Tuning a minibinder against shikimate kinase

The surface this binder covers on shikimate kinase from Acidimicrobiales is mostly helical. Helices late in the target's sequence present nonpolar side chains bordered by charged ones, and a helix near its N-terminus adds to the site. All structures and binding effects described here are computed predictions, not lab measurements.

Target sequence: MPLLRHLTLVQAQRRSWRRGLRVSKISVSFASCTCFTDGVSTTRSSETGKPAHKNIVLTGFMGTGKSTVGRLLAIELGRDFVDTDNMIVSRHGPIAEIFADHGEAHFRSIERDLARELAAQVGLVVATGGGMLLQDEVGEALAGHQLFCLTAPADVIVARVLADSSGVVRPLLAGPDAEANAVQLLTERALRYRMFEQVDTDGLTPAQVVAEIRRRISPAADNS

Starting binder, 64 residues: DDEDFDLAFIALKFVMVIAFRKFLKLKGKKPRPFTEDDADKLKDNKEFKRIYLMLYNKVKKRRR

Here is the predicted structure of the unmutated complex.
């Protein structure tokens, strides 16, 4: 059975489904996080004469350069940089130990609390753990800020996830079903990341990714 | 259901990439990007098809 023919059949089924689908809230009803058409005044005038800047929040798969891009972006904008996983480690110890001692649900509650803390701040560049913004409550808490998902080709993502020795990707990658578990995890997250504004990193240096984000943050203020 | 078809399409992309990496590993080769040319060359390769179909069926079994 040719692999291209298999892909073509899946695509044909997709088109048939799409013709029967009404405009739904699948991609839109949760798009408040995108800031795409959020016409709410985002500039907080202050008596200090300095406008409050929304936080810039980066999400996406490991290996898309969130921390590298986020750190460089913060330098260029003169803003503070925060990495949420590093903050959690600093406050609570190694994430693997948190999972072992208290379970994943407790780790996710720490992430939710941190999201509320960061949402109350302004002028940050935040790099988040890959699963953090996939919690509905986190997305809601950070909805007032500018959220970007860094993306890369499937080959790049797979290579970095399978090479990860940090323990952040669970031991799902061990055992006889490791590849199937990896596909399931990557597929589910890739679908859910679609709710955020996408910034493609393929073929770009960190500086070029930063330039693209900066262009999107201030489209009316730039010469573009 | 449109979400279900999108999920299947995304899953297929990752299946192909991972199957290709496994195929290269079994041949003693270093991992590299999967290309359209690779897909055309491997569409009739018996070993690659076995790897791909085994992985695809495991993933299909796990959906939902």
């Amino acid at each position: 059975m040719p692999l291209l023919r298999h892909l073509t059949l899946v695509q044909a089924q997709r088109r048939s489904w799409r013709r029967g689908l009404r405009v739904s809230k699948i991609s839109v009803s949760f798009a408040s996080c995108t800031c795409f058409t959020d016409g709410v005044s985002t500039t907080r005038s202050s008596e200090t004469g300095k406008p409050a800047h929304k936080n810039i929040v980066l999400t996406g798969f490991m290996g898309t350069g969130k921390s590298t891009v986020g750190r460089l972006l913060a330098i260029e904008l003169g803003r503070d940089f925060v990495d949420t996983d590093n903050m959690i480690v600093s406050r609570h110890g190694p994430i693997a130990e948190i999972f072992a001692d208290h379970g994943e649900a407790h780790f996710r509650s720490i992430e939710r609390d941190l999201a509320r803390e960061l949402a109350a701040q302004v002028g940050l560049v935040v790099a988040t753990g890959g699963g953090m913004l996939l919690q509905d409550e986190v997305g809601e808490a950070l909805a007032g800020h500018q959220l970007f998902c860094l993306t890369a080709p499937a080959d790049v993502i797979v290579a970095r996830v399978l090479a990860d020795s940090s323990g952040v990707v669970r031991p799902l990658l061990a055992g006889p079903d490791a590849e199937a578990n990896a596909v399931q995890l990557l597929t589910e997250r890739a679908l859910r990341y679609r709710m955020f504004e996408q910034v493609d990193t393929d073929g770009l240096t960190p500086a070029q990714v930063v330039a693209e984000i900066r262009r999107r943050i201030s489209p009316a203020a730039d010469n573009s | 259901d449109d979400e279900d078809f999108d999920l299947a399409f995304i899953a297929l992309k990752f299946v192909m990439v991972i199957a290709f990496r496994k195929f290269l590993k079994l041949k003693g080769k270093k991992p590299r990007p999967f290309t359209e040319d690779d897909a055309d060359k491997l569409k009739d390769n018996k070993e690659f098809k076995r790897i791909y179909l085994m992985l695809y069926n495991k993933v299909k079994k796990r959906r939902r």

Each mutant is made from, and compared with, the best design so far, called the parent sequence. Swaps are always in the binder.

Mutant 1 swaps F to Y at position 9, F to M at position 14 and F to Y at position 34. F9 has no steady contact, F14 in helix 1 nestles among target A154, V158, V183, L186 and T187, and loop residue F34 hydrogen-bonds to target D155 through the backbone. True or false: predicted binding falls? Result: True, by a wide margin. The binder shifts, Y9 meets target V10 and Q13, Y34 grazes D155, and M14 keeps only A154. Methionine may fill this nonpolar patch less well than a ring.

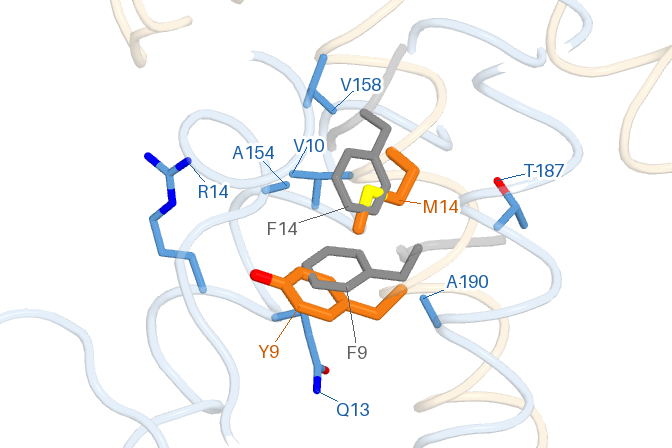
F to M at position 14 and F to Y at position 9, old side chains gray and new orange, with target residues including V10, Q13 and A154 in blue. In every panel, a dashed line is a polar contact in that particular model; the text follows the consensus of the predictions, so the two can differ.

Mutant 2 swaps P to V at position 33 and E to N at position 36. Loop residue P33 rests on target D155, while E36 in helix 2 has no steady partner. Does the modelled binder become less sticky? Result: No, about equally sticky, and the parent sequence stays. In a shifted pose, V33 only brushes D155 and N36 remains unengaged, suggesting that the proline contact is dispensable.

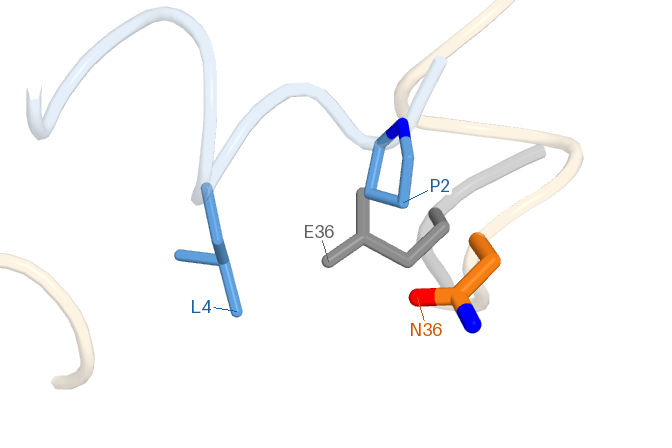
E to N at position 36, with target P2 and L4.

Mutant 3 swaps D to V at position 1 and R to M at position 21. D1 makes no lasting contact, and R21 lies against target A159 and L162. Would you expect a looser predicted hold? Result: No, it is about unchanged, and neither swap is kept. V1 stays free, M21 meets target D155, V158 and A159, and the repositioned binder loses its F34 backbone bond. Gains and losses may cancel.

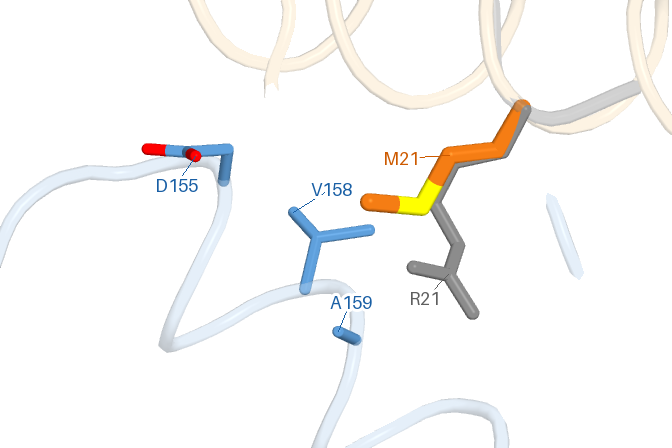
R to M at position 21, with the old binder overlaid on the new pose beside target D155, V158 and A159.

Mutant 4 swaps E to D at position 3 and L to M at position 55. E3 has no steady partner, and L55 in helix 3 touches target E179 and A180. Suppose both go in: what happens to binding? Result: It is predicted to weaken greatly. D3 stays free and M55 keeps the same neighbors, but the pose moves, separating binder V15 from target V183 and binder V59 from target A180. Branched leucine may seat the helices better.

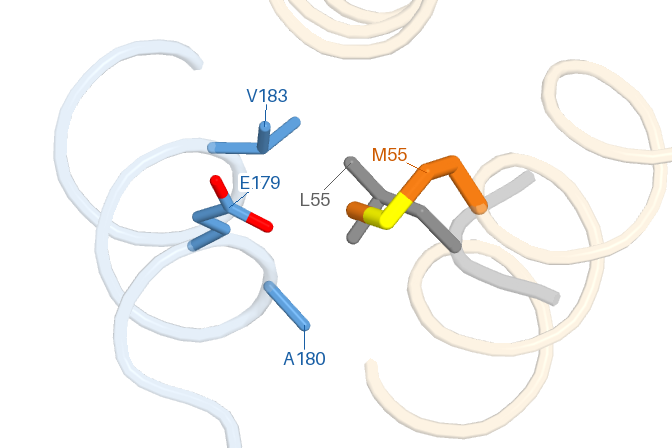
L to M at position 55, with target E179, A180 and V183.

Mutant 5 swaps D to E at position 6, K to M at position 22 and L to K at position 55. D6 and K22 form salt bridges with target R194 and E179 respectively, and L55 touches E179 and A180. True or false: the binder is predicted to bind less well? Result: True. As the pose shifts, E6 only skims target L191 and R194, M22 disengages, and K55 takes over the E179 bridge. Binder I10 gains target A190, but V15, I18 and K58 lose contacts, which may contribute to the decline.

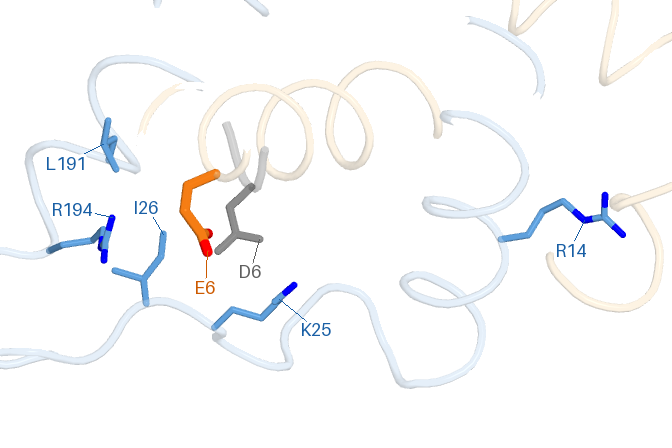
D to E at position 6, with target residues including L191 and R194.

Mutant 6 swaps E to V at position 3 and R to S at position 62. E3 is unengaged, while R62, late in helix 3, touches target A180 and forms a salt bridge with D177. Is the binder less sticky in the prediction? Result: No, about the same, so the parent sequence stands. The binder moves, V3 grazes target L191, and S62 hydrogen-bonds to target Q184. The arginine's bridge appears replaceable.

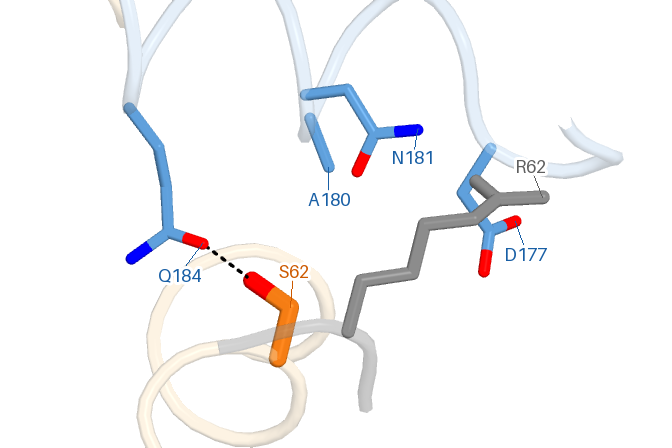
R to S at position 62, with target D177, A180, N181 and Q184.

Mutant 7 swaps A to S at position 11, F to W at position 14 and K to E at position 22. A11 touches target T187, F14 fills the nonpolar patch, and K22 pairs with target E179. Would you expect the computed hold to loosen? Result: Yes, greatly. No reliable pose emerges, so contacts cannot explain it. Tryptophan may be too bulky, serine too polar, or glutamate repelled by E179.

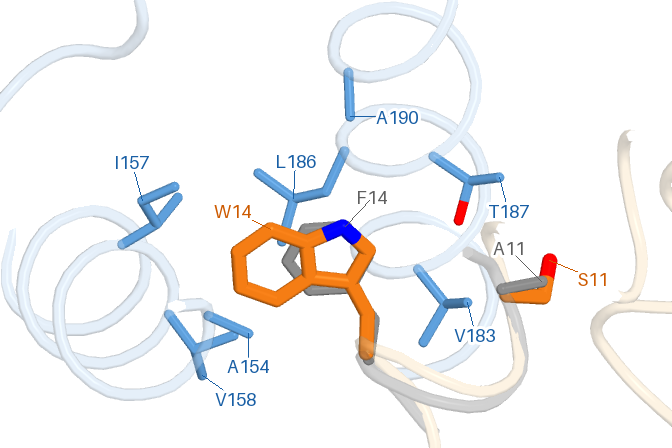
F to W at position 14 and A to S at position 11, overlaid on the earlier pose near target V158, V183 and T187.

Mutant 8 swaps L to I at position 7 and F to L at position 34. Binder L7 leans on target T187 and L191, and F34 has its backbone bond to target D155. Suppose these are introduced: how does binding respond? Result: Little change is predicted, and neither is kept. In the shifted pose I7 retains only L191. L34 preserves the bond, plausibly because backbone bonding needs no ring.

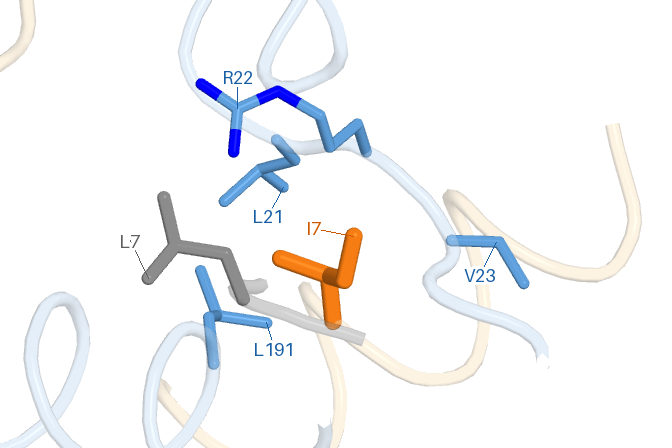
L to I at position 7, with the old binder overlaid on the new pose beside target L21, R22, V23 and L191.

Mutant 9 swaps D to T at position 1, F to M at position 14 and K to F at position 49. Of the old residues, only F14 steadily engages the target, at the nonpolar patch. True or false: predicted binding falls short of the parent sequence? Result: True, far short. The pose shifts, T1 stays free, and binder F49 and K43 gain contacts near the target's N-terminus. M14 misses target V158 and T187, again suggesting that methionine covers the patch poorly.

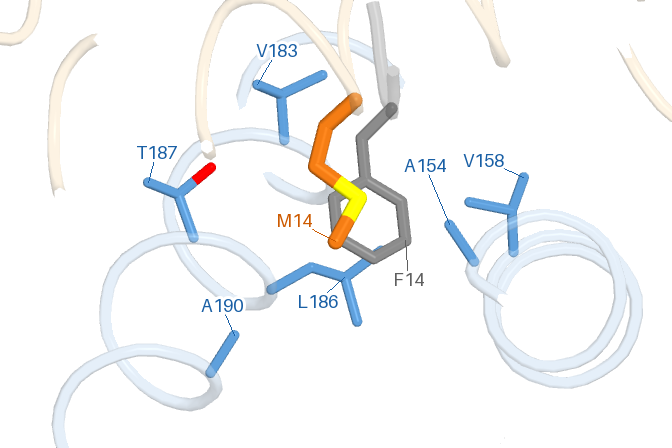
F to M at position 14, with target residues including A154, V183 and L186.

Mutant 10 swaps F to Y at position 14, F to H at position 34 and R to L at position 62. F14 occupies the patch, F34 bonds to target D155, and R62 engages target D177 and A180. Does the modelled binder lose stickiness? Result: No, it is predicted to be stickier and becomes the parent sequence. In the new pose, Y14 holds the patch except T187, H34 disengages, and L62 rests on target A180 and N181. Binder I10 and K13 gain target A190 and A154 respectively. Keeping a ring while adding nonpolar contact may help, but no swap can be credited alone.

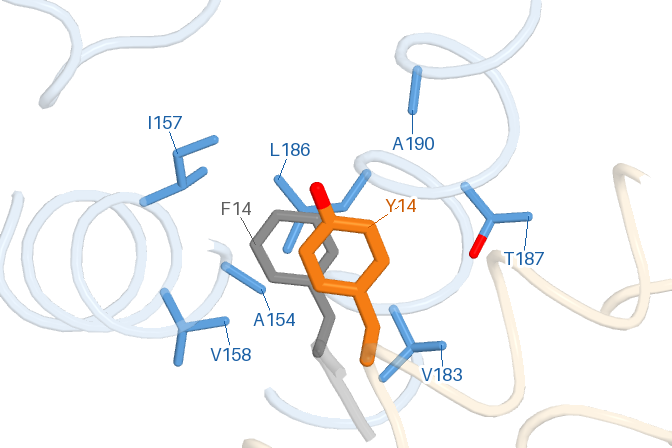
F to Y at position 14, with target residues including A154, V158, V183 and L186.

Mutant 11 swaps E to M at position 3, A to V at position 39 and L to E at position 62. E3 now touches target L191, A39 grazes target L7, and L62 covers target A180 and N181. Would you expect the modelled grip to slacken? Result: Yes, it does. M3 and E62 have no steady partners, V39 brushes target Q11, and other contacts reshuffle. Glutamate may be unwelcome near the target's acidic D177.

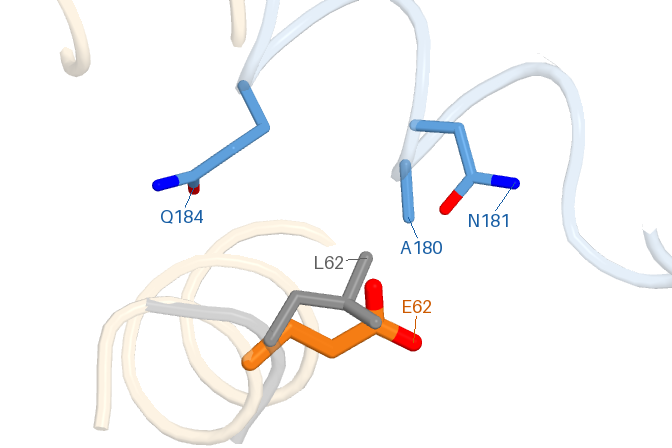
L to E at position 62, with target A180, N181 and Q184.

Mutant 12 swaps L to I at position 12 and E to D at position 36. L12 touches target H6, and E36 is unengaged. Suppose both are made: what becomes of binding? Result: The prediction hardly moves, so the parent sequence stays. I12 adds target V10, D36 forms salt bridges with target R14 and R18, and binder D40 hydrogen-bonds to target Q11. These added contacts leave the flat outcome unexplained.

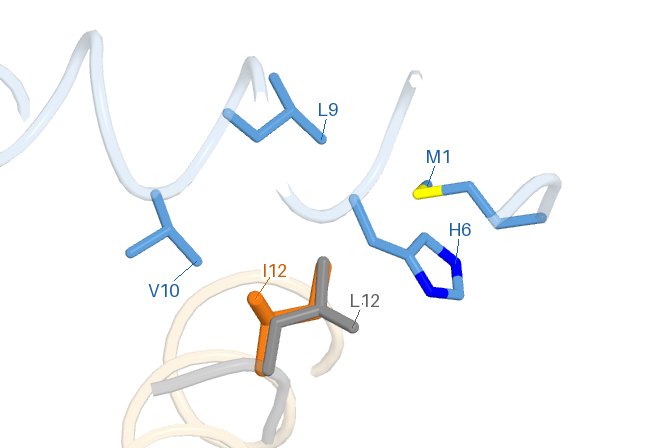
L to I at position 12, with target M1, H6, L9 and V10.

Mutant 13 swaps L to Y at position 7 and Y to F at position 14. Binder L7 touches target L191, and Y14 sits among target A154, V158, V183 and L186. True or false: computed binding gets worse? Result: False, it improves, and this becomes the parent sequence. Y7 and F14 both reach target T187, and binder H34 gains a hydrogen bond to target D155, though binder K13 and R21 lose contacts. Closer packing around T187 may be responsible, through either swap or both.

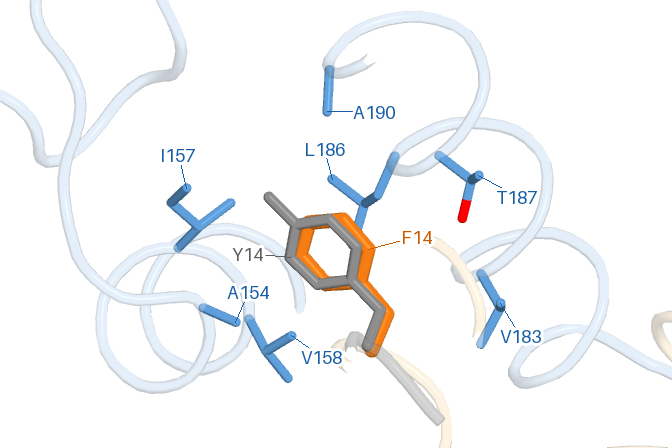
Y to F at position 14, with target residues including V158, V183 and T187.

Mutant 14 swaps D to E at position 6 and H to F at position 34. D6 lies against target R194 in a salt bridge, and H34 has backbone and side-chain bonds to target D155. Does predicted stickiness drop? Result: No, it is about equal, and the parent sequence stands. E6 keeps the bridge and F34 the backbone bond, which may be enough.

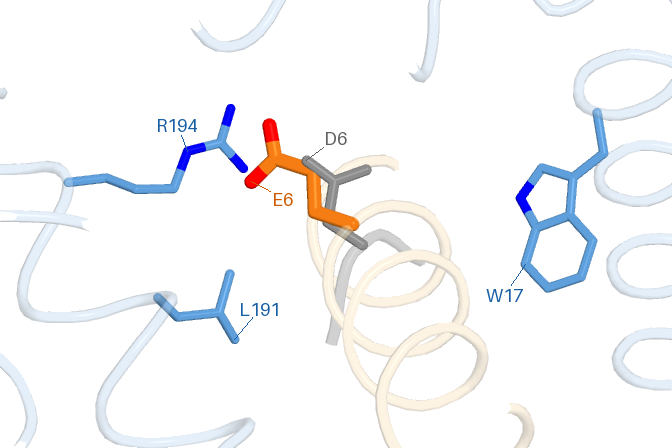
D to E at position 6, with target W17, L191 and R194.

Mutant 15 swaps H to F at position 34 and E to D at position 36. H34 bonds to target D155, and E36 now pairs with target R14. Would you expect the predicted hold to loosen? Result: No, it is much the same, and neither swap is kept. F34 retains the backbone bond, D36 disengages, and binder R21 regains target A159. The lost polar contacts seem to matter little.

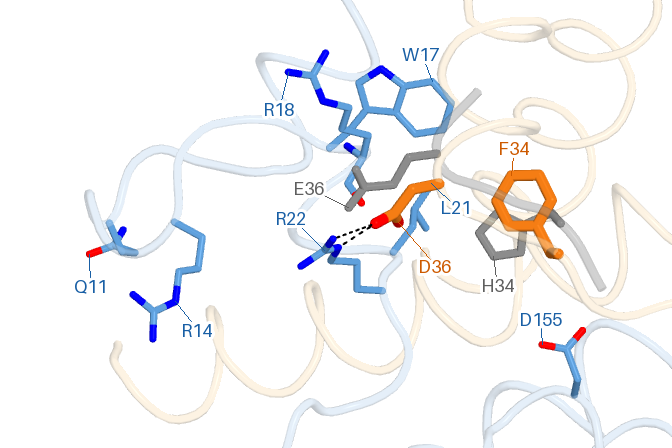
H to F at position 34 and E to D at position 36, with target residues including R14, R18 and D155.

Mutant 16 swaps I to V at position 18 and L to Y at position 62. I18 touches target V158 and E179, and L62 covers target A180 and N181. Suppose these go in: how does binding fare? Result: It is predicted to weaken. V18 adds target V183 and Y62 hydrogen-bonds to target D177 and Q184, but binder V15 and K49 lose their contacts with target V183 and L3. The new bonds may not repay the lost packing.

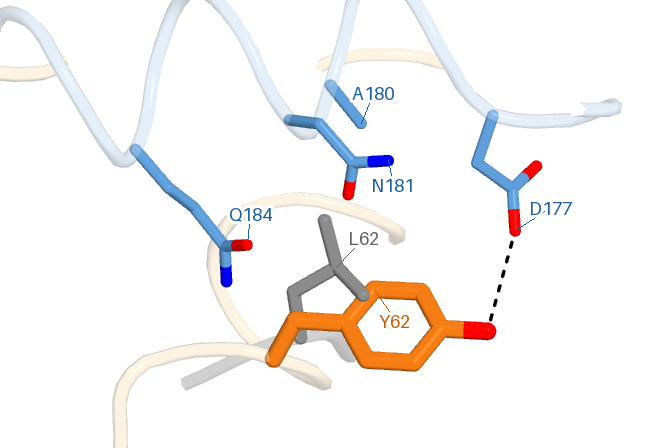
L to Y at position 62, with target D177, A180, N181 and Q184.

Mutant 17 swaps F to L at position 14 and L to Y at position 62. F14 spans the patch, and L62 rests on target A180 and N181. True or false: modelled binding declines? Result: True. The pose shifts, L14 misses target A154 and V158, Y62 engages target D177 and A180, and binder L12, H34 and Y52 lose contacts. Leucine may be too small for the patch, though the tyrosine could share the blame.

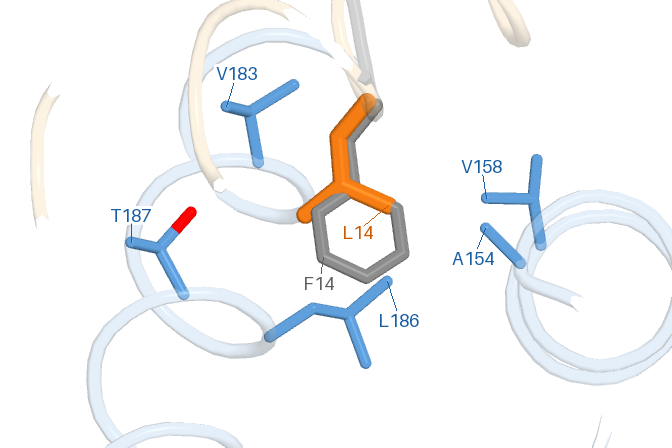
F to L at position 14, with the old binder overlaid on the new pose beside target A154, V158, V183, L186 and T187.

The best design is mutant 13, predicted to bind far better than the start. It carries L to Y at position 7, F to H at position 34 and R to L at position 62, with F14 restored.

Final sequence: DDEDFDYAFIALKFVMVIAFRKFLKLKGKKPRPHTEDDADKLKDNKEFKRIYLMLYNKVKKLRR

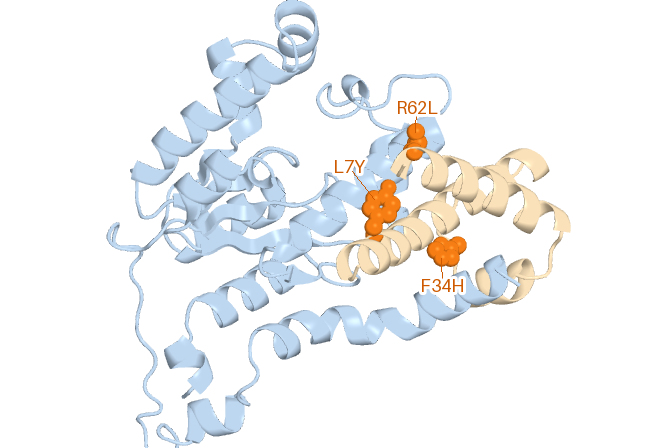
The final complex, target pale blue and binder pale orange, with side chains that differ from the start as orange spheres.

What does this target want? The predictions favor a nonpolar face on binder helix 1, centered on F14 and supported by Y7, I10, A11, V15, V17 and I18. Position 14 suits phenylalanine or tyrosine, while every mutant with methionine, leucine or tryptophan there fares worse. On helix 3, they favor L55, V59 and L62 around target A180. Binder D6, K22 and K58 supply opposite charges for target R194, E179 and D177, and positions 34 and 36 tolerate several side chains.

The predictions discourage methionine or lysine at position 55, glutamate or tyrosine at position 62, and changes that pull binder V15 off target V183. Because every mutant combines swaps, these preferences remain inferences.